# Mutations along a minibinder's interface with an Aphanomyces astaci protein

The starting design was a 70-residue minibinder set against an endonuclease/exonuclease/phosphatase domain-containing protein from Aphanomyces astaci.

Target sequence: MTISLDESLRGRVIRDNVGLLAHFECVDRPATQFIVASTHLFWDPAQADVKLVQTKFMLDAIDAFVAELPRRRLPVFFAGDFNSLPDSDVVHHVTSRGLASAYSTYDPVSGEPRFTNVNGVVTAESTGPAFVGTLDYIFYDKAHVKVHKLMPLMEYDEAVADGGALPNRTVGSDHLPLMATFVFK

Starting binder: MMKIIAQKLSVEDGKLNAKVYLSTDEDDEVKMKHIADLELADGDTVEVDVDGYTVTVSFKDGEITITITS

Computed backbone of the complex, before any changes:
């Protein structure tokens, strides 16, 4: 069974401090069940500890929800705006829990994409955006699924061509949409 | 404090069944309290109030959309 996870799931959690958690059961293939979790972490880069606490809480909530199900080990997908760079404590904590980033092999040199966010068009005196970095992820359970396809991401030159940052003519958000498809092992 | 709104979702005979839960923090443990059971046919949208949040569930053409607003 192939499933597609779309970053539009990120936009379905509109408020800070609220996580979304869903358990799916496919009736045609009742052995196929999985969890999709989505969050939008606190934005402030000076408060990395808040983001880490939110991440731990979300993962613990997933574990608690799974414990109430007849099947105790399910593939987990955890996606959204983590407001955290690839080398952050947040990302390291998620991967320490057995999840992997779907886009972690996107760039052959650095692994993760150069950016998912290009933000902060400054005055006419500025020569570029205030922020360029990867903040968005689709984490998946590498023990149970593998990445099938990744949607190609907009290149930097196109992202900044219209007004120096996102949003631009093509992308209506300061974040790029992510999409990945997976196959069960 | 962060809250989790969780759903148990299954699709059977073209209808979505959704069980909605809210996280609670009791004795340093995260637990889930059952809030509602929803059934949606294709094209349906249902709203439910959960702890002051409006949870909107839509089911159309095999796509499930869940939106949380306050």
């Amino acid at each position: 069974m192939t499933i597609s996870l779309d970053e539009s799931l990120r936009g379905r959690v509109i408020r800070d401090n609220v996580g979304l958690l869903a358990h799916f059961e496919c009736v045609d293939r009742p052995a196929t069940q999985f969890i999709v979790a989505s969050t939008h972490l606190f934005w402030d880069p000076a408060q990395a500890d808040v983001k880490l606490v939110q991440t731990k809480f979300m993962l613990d909530a997933i574990d608690a929800f799974v414990a109430e199900l007849p099947r105790r080990r399910l593939p987990v997908f955890f996606a959204g705006d983590f407001n955290s760079l690839p080398d952050s404590d947040v990302v390291h904590h998620v991967t320490s829990r057995g999840l992997a980033s779907a886009y972690s092999t996107y760039d052959p040199v650095s692994g993760e994409p150069r950016f998912t966010n290009v933000n902060g068009v400054v005055t006419a005196e500025s020569t570029g955006p205030a922020f360029v970095g990867t903040l968005d992820y689709i984490f998946y359970d590498k023990a149970h699924v593998k990445v099938h396809k990744l949607m190609p991401l907009m290149e930097y030159d196109e992202a900044v061509a219209d007004g120096g940052a996102l949003p631009n003519r093509t992308v209506g958000s300061d974040h790029l949409p992510l999409m990945a498809t997976f196959v069960f092992k | 404090m962060m809250k989790i709104i969780a759903q148990k979702l299954s699709v059977e005979d073209g209808k979505l069944n959704a069980k909605v839960y809210l996280s609670t923090d009791e004795d340093d443990e995260v637990k889930m309290k059952h809030i509602a059971d929803l059934e949606l046919a294709d094209g349906d949208t249902v709203e439910v109030d959960v702890d002051g949040y409006t949870v909107t569930v839509s089911f159309k053409d095999g796509e499930i959309t869940i939106t949380i607003t306050s």

The binder's first strand paired with a target strand, with Lys3, Ile5, Gln7 and Leu9 making backbone hydrogen bonds along target Asn17 to Glu25. On one face, binder Met2, Ile4, Ala6, Lys8, Val30 and Met32 met the target helix carrying Phe57 and Phe65. On the other, binder Tyr53 and the sixth strand's Ile64, Ile66 and Ile68 helped cover target Val18, Leu20 and Phe24.

All structures here were predicted, and each effect reflects a computed assessment of the interface rather than a measurement. Each trial was built on and compared with the parent, the best design up to that point.

## Trial 1: I5L and I66Y

With I5L and I66Y together, the modelled interface deteriorated. In the parent, binder Ile5 lay against target Val18, and binder Ile66 against target Leu20. The variant could not be placed reliably, so its contacts are unknown. Tyrosine may have been too bulky, or leucine less suited to a strand, but the two effects could not be separated.

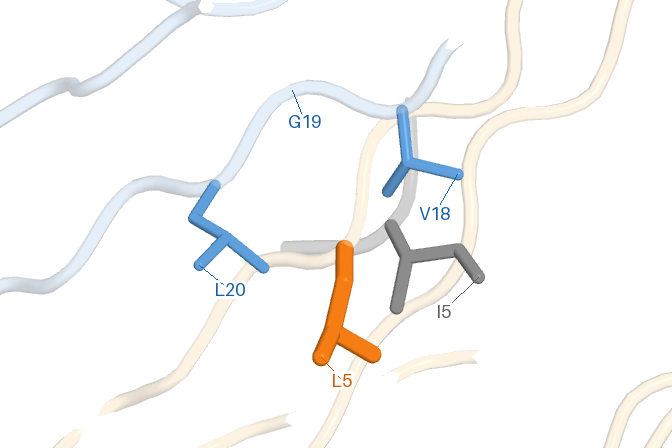
The I5L site, with the old side chain in gray, the new one in orange and target Val18, Gly19 and Leu20 in blue. The close-ups each come from a single predicted structure, whose polar contacts are dashed; the discussion ignores those that don't recur across predictions.

## Trial 2: M2L and I66A

Combining M2L with I66A was expected to hurt. Binder Met2 had reached target Asn17, Gln54 and Phe57, but the variant's position was too uncertain to read. Alanine would offer target Leu20 much less hydrophobic surface than isoleucine, a plausible cost, although M2L may also have contributed.

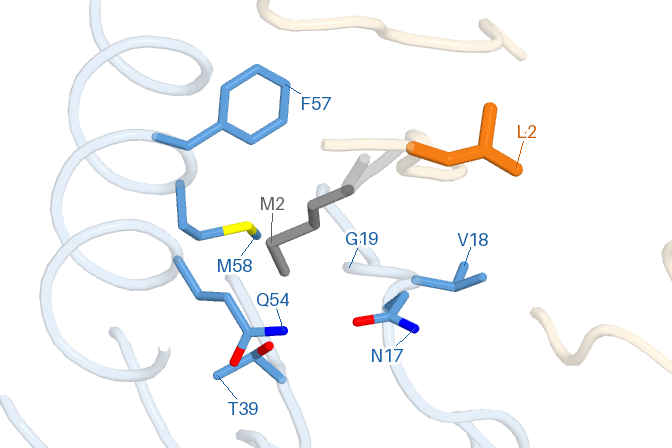
M2L, with the variant superimposed on the parent's pose, near target Asn17, Gln54, Phe57 and Met58.

## Trial 3: T67I

T67I left the modelled interface essentially unchanged. Binder Thr67 had only grazed target Arg12, and isoleucine found no consistent partner, so the added hydrophobic surface apparently had nothing to cover.

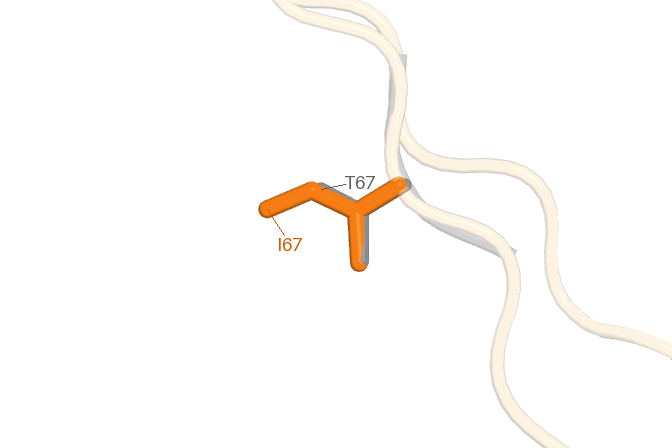
T67I, with the parent superimposed on the new pose and no target residue close enough to draw.

## Trial 4: Q7L

The modelled interface improved with Q7L, and this variant became the parent. Leucine kept glutamine's backbone hydrogen bonds to target Leu21 and His23, so the local contacts did not explain the gain. Farther along, binder Val11 acquired a backbone bond to target Val27, suggesting that the strand paired over a longer stretch.

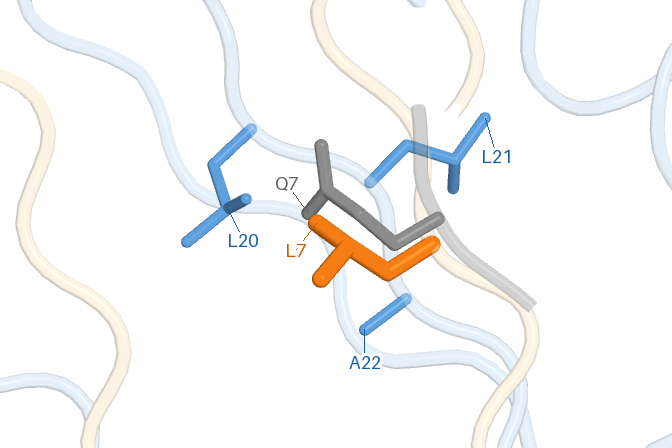
Q7L beside target Leu20, Leu21 and Ala22.

## Trial 5: E63R

E63R was expected neither to help nor to hurt, and was set aside. Binder Glu63 had rested on target Ser4, which arginine only brushed. Neither that contact nor the sign of the charge seemed to matter much.

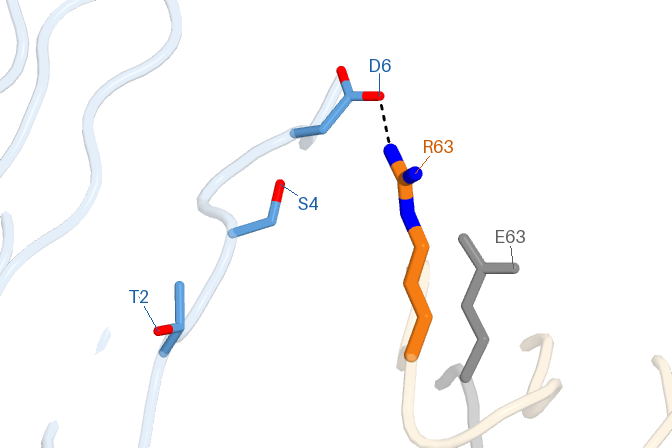
E63R near target Thr2, Ser4 and Asp6.

## Trial 6: S10R

S10R was expected to help and was carried forward. Binder Ser10 had scarcely reached target Glu25 and Val27, whereas arginine lay along Glu25 and formed a salt bridge with it. A long, positive side chain probably suited this site because it could engage an acid on the neighboring strand.

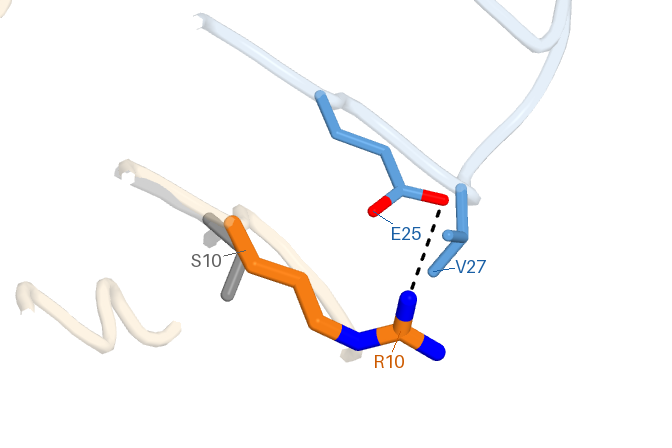
S10R with target Glu25 and Val27.

## Trial 7: V11H

After V11H the modelled interface was much the same, and the parent stayed. Histidine, like valine, leaned on target Phe24 and made backbone hydrogen bonds to target Glu25 and Val27. The larger, more polar ring added no new interaction.

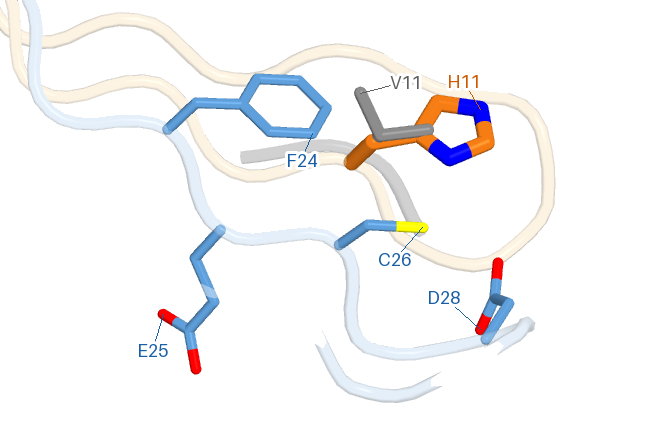
V11H alongside target Phe24, Glu25, Cys26 and Asp28.

## Trial 8: I5M and Y53D

I5M and Y53D together made the modelled interface deteriorate, and both were dropped. Binder Met5 kept the backbone bonds to target Gly19 and Leu21 but lost isoleucine's packing against target Val18. Binder Tyr53 had also covered Val18 and hydrogen-bonded to the backbone of target Asp16; aspartate lost that bond and hardly reached the valine.

Binder Ile68 picked up contact with target Val18, evidently without making up the difference. Uncovering a hydrophobic residue and placing a charge nearby could explain the result, though neither mutation was tested alone.

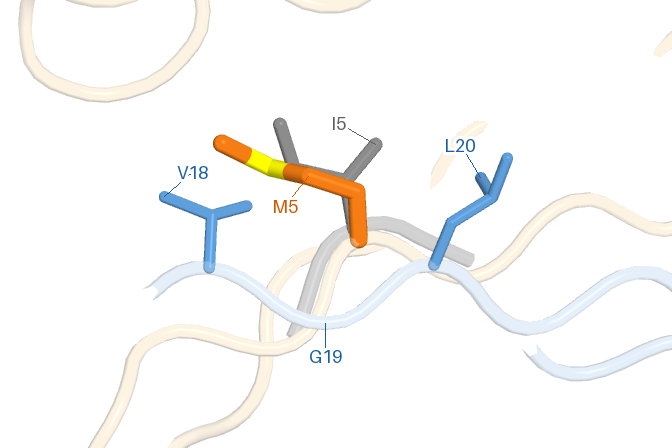
I5M next to target Val18, Gly19 and Leu20.

## Trial 9: S23M

S23M improved the modelled interface and joined the parent. Ser23, on the binder's second strand, had made no lasting contact, while methionine reached Ala61 and Phe65 on the target helix. New packing also appeared from binder Ile4, Asp25 and Val30 to target Gly19, Phe57 and Asp60, respectively. The flexible, nonpolar side chain probably filled a gap and seated the sheet more closely on the helix.

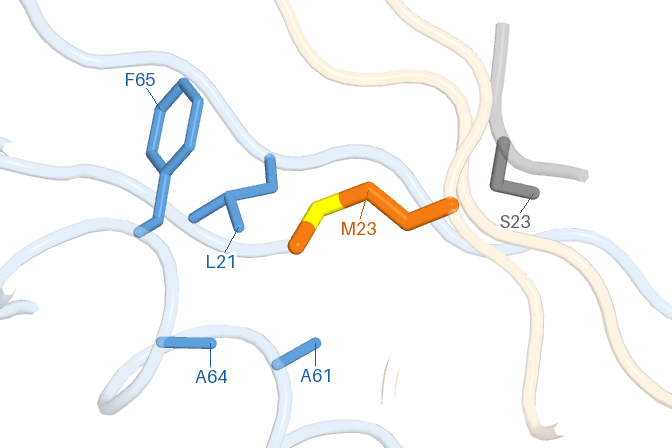
S23M among target Leu21, Ala61, Ala64 and Phe65.

## Trial 10: V11S

V11S made no appreciable difference to the modelled interface and was not kept. Serine gave up the packing against target Phe24 but preserved the backbone bonds to target Glu25 and Val27. Taken with V11H, this suggested that the position contributed mainly through its backbone.

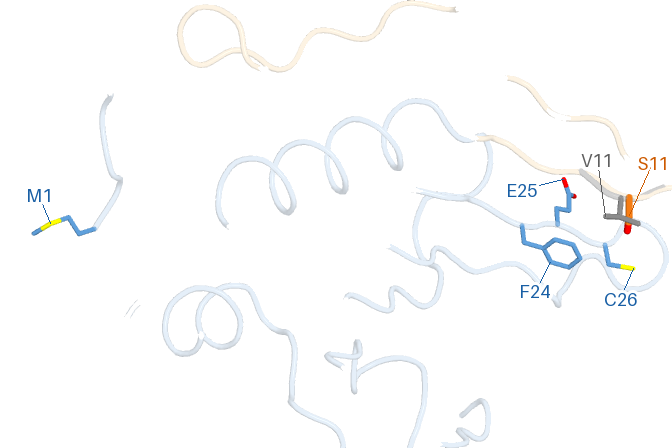
V11S with target Met1, Phe24, Glu25 and Cys26.

## Trial 11: M2E and K8R

The pair M2E and K8R was expected to help, and both passed into the parent. Binder Met2 had contacted target Asn17, Gln54, Phe57 and Met58; glutamate only skimmed Asn17 and Phe57, although binder Met1 lay against that end of the helix in the new model. Binder Lys8 had rested on target Phe65 and Leu69. Arginine stayed on Phe65, hydrogen-bonded to its backbone and formed a salt bridge with target Glu68.

Binder Tyr21 also came onto target Phe65, while binder Lys3 lost its backbone bond to target Asn17 and binder Met32 its contact with target Glu68. Arginine's ability to donate several hydrogen bonds offers a reasonable explanation, but the gain can be assigned only to the pair.

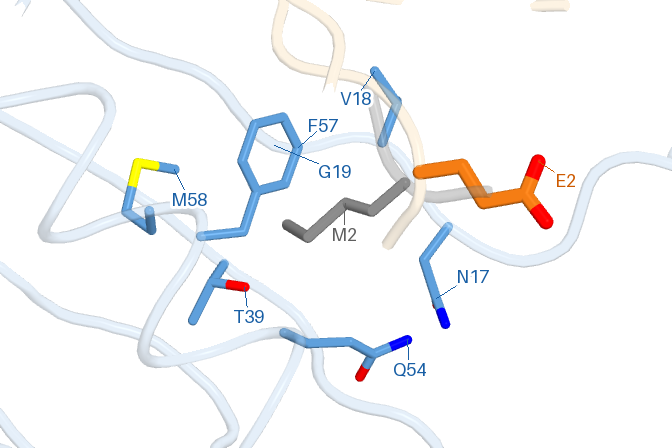
M2E near target Asn17, Gln54, Phe57 and Met58.

## Trial 12: E63K

With E63K the modelled interface held level, so the parent was retained. Binder Glu63 now lay against target Thr2, and lysine made no persistent contact. As with arginine, reversing this charge appeared to cost little.

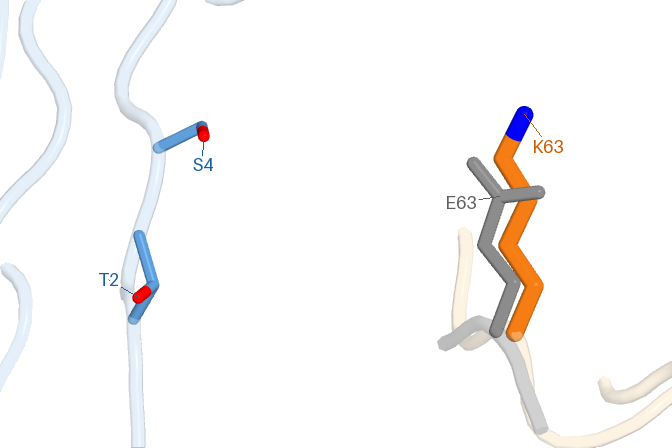
E63K beside target Thr2 and Ser4.

## Trial 13: I68V

I68V was expected to have little effect and was not adopted. Valine still met target Leu20 but lacked the backbone bonds that Ile68 made to target Asp6 and Ser8 in this parent. Binder Ile5 gained contact with target Leu20, and binder Asp13 a backbone hydrogen bond to target Asp28, which may have offset the loss.

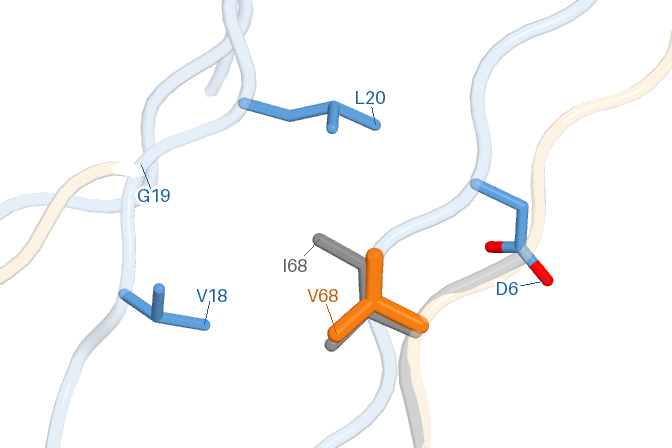
I68V with target Asp6, Val18, Gly19 and Leu20.

## Trial 14: M32Y

The modelled interface neither improved nor deteriorated with M32Y, and methionine stayed. On the binder's third strand, tyrosine exchanged contact with target Phe65 for packing and a hydrogen bond with target Glu68. Binder Arg8 also gained a hydrogen bond to target His23, and binder Met23 touched target Leu21. These additions may simply have balanced the lost hydrophobic contact.

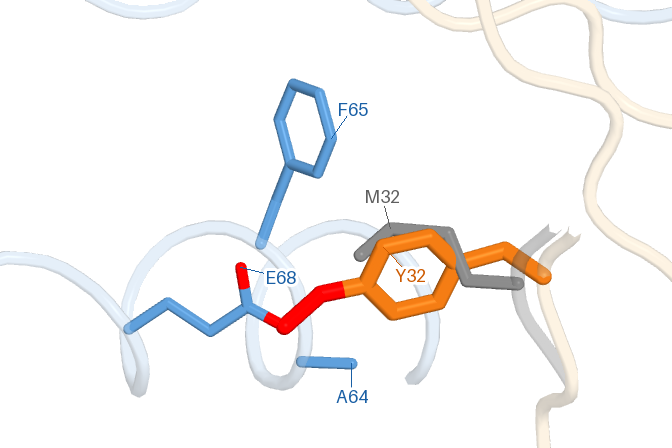
M32Y next to target Ala64, Phe65 and Glu68.

## Trial 15: I66L and T67H

I66L with T67H was expected to be about neutral, leaving the parent in place. Binder Ile66 had contacted target Leu5 and Leu20 and paired through its backbone with target Ser4 and Asp6; leucine retained only Leu20. Binder His67 lost threonine's faint contacts with target Asp6 and Ser8. The contacts did not explain why these losses were tolerated.

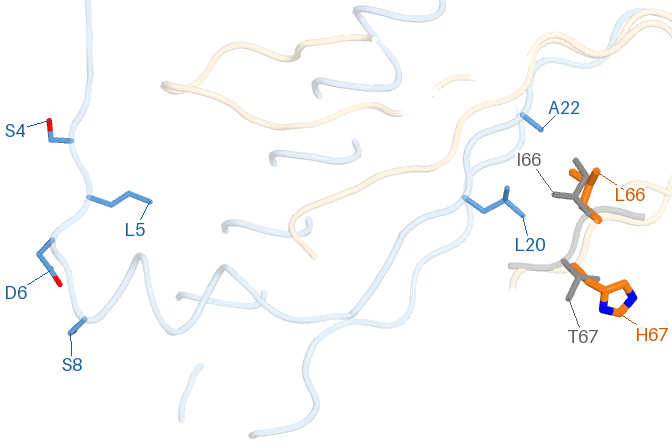
I66L and T67H near target Ser4, Leu5, Asp6, Ser8 and Leu20.

## Trial 16: D51S and E63Q

D51S and E63Q left the modelled interface about where it was, and neither was kept. Binder loop position 51 had no regular target partner as either aspartate or serine. Binder Gln63 lost the contact with target Thr2, again suggesting that this glutamate was dispensable.

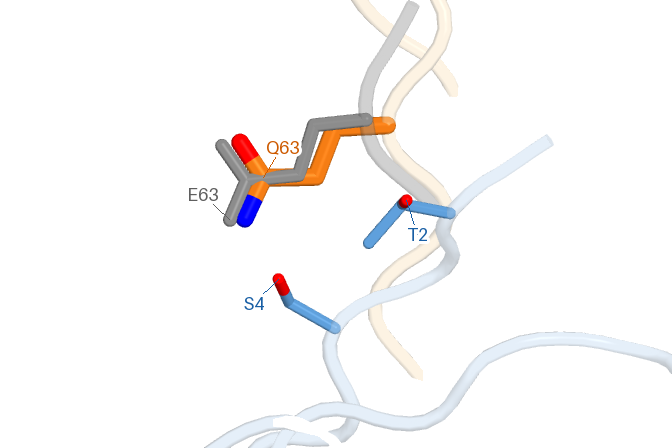
E63Q with target Thr2 and Ser4.

## Trial 17: D13N

No real help or harm was expected from D13N, and the parent stood. Asp13, in a binder loop, had sat near the like charge of target Asp28. Asparagine removed that pairing without forming a stable contact, so any repulsion was probably weak.

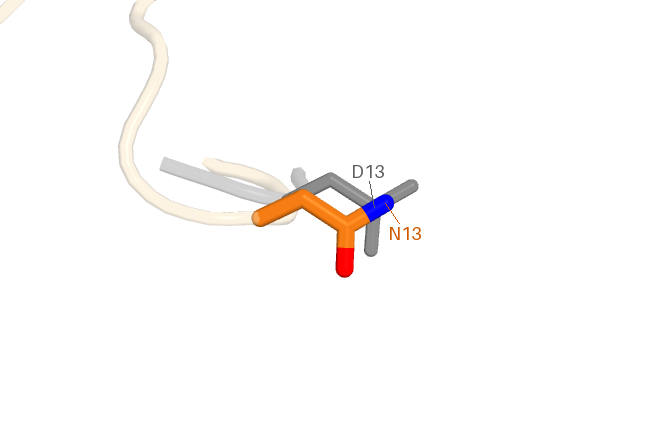
D13N, with no target residue near enough to be shown.

## Trial 18: I5V and D25V

Together, I5V and D25V gave a modelled interface comparable to the parent's and were not retained. Binder Val5 kept the backbone bonds to target Gly19 and Leu21 but no longer packed against target Val18. Binder position 25 touched target Phe57 as either aspartate or valine. Losing position 5's side-chain contact was therefore tolerable here, which hints that Y53D mattered in trial 8.

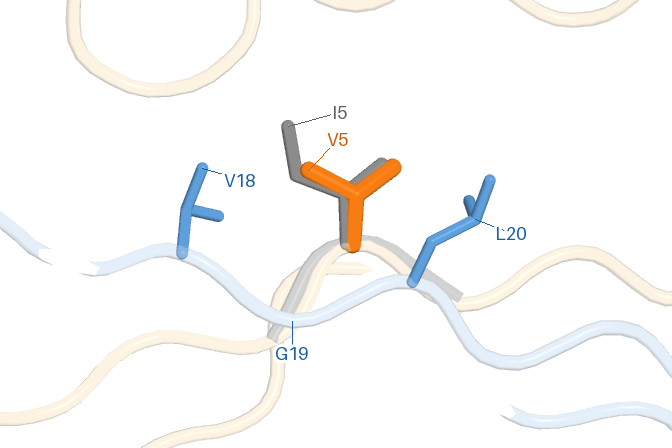
I5V beside target Val18, Gly19 and Leu20.

## The best design and what the target wants

The best design of the series came from trial 11 and carried M2E, Q7L, K8R, S10R and S23M. Its modelled interface was confidently predicted and greatly improved over the start.

Final binder: MEKIIALRLRVEDGKLNAKVYLMTDEDDEVKMKHIADLELADGDTVEVDVDGYTVTVSFKDGEITITITS

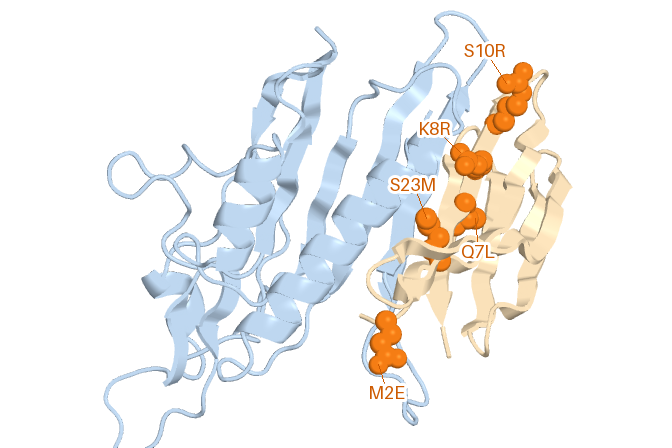
The whole final complex, with the target in pale blue, the binder in pale orange and side chains that differ from the start as orange spheres.

The predictions favor a binder that pairs with two target strands. Binder positions 3, 5, 7, 9 and 11 bonded through their backbones along target Gly19 to Val27, and positions 62, 64, 66 and 68 along target Thr2 to Ser8, although part of this second pairing could be lost at little cost. Leucine was preferred to glutamine at binder position 7, for no clear local reason.

Over target Phe57, Ala61 and Phe65, the models favor nonpolar cover, with methionine at binder position 23 joining Ile4, Ala6, Tyr21, Val30 and Met32. Near the target's acids they favor arginine: at binder position 10 for Glu25 and, with the caveat that it came alongside M2E, at position 8 for Glu68.

Over target Val18 and Leu20, they favor keeping binder Tyr53 and medium-sized aliphatic side chains at positions 5, 66 and 68. Every variant expected to hurt altered this patch, so aspartate at 53 and alanine or tyrosine at 66 look best avoided, though each came with a second mutation. The substitutions tried at binder positions 11, 13, 25, 32, 51, 63 and 67 offered no predicted advantage.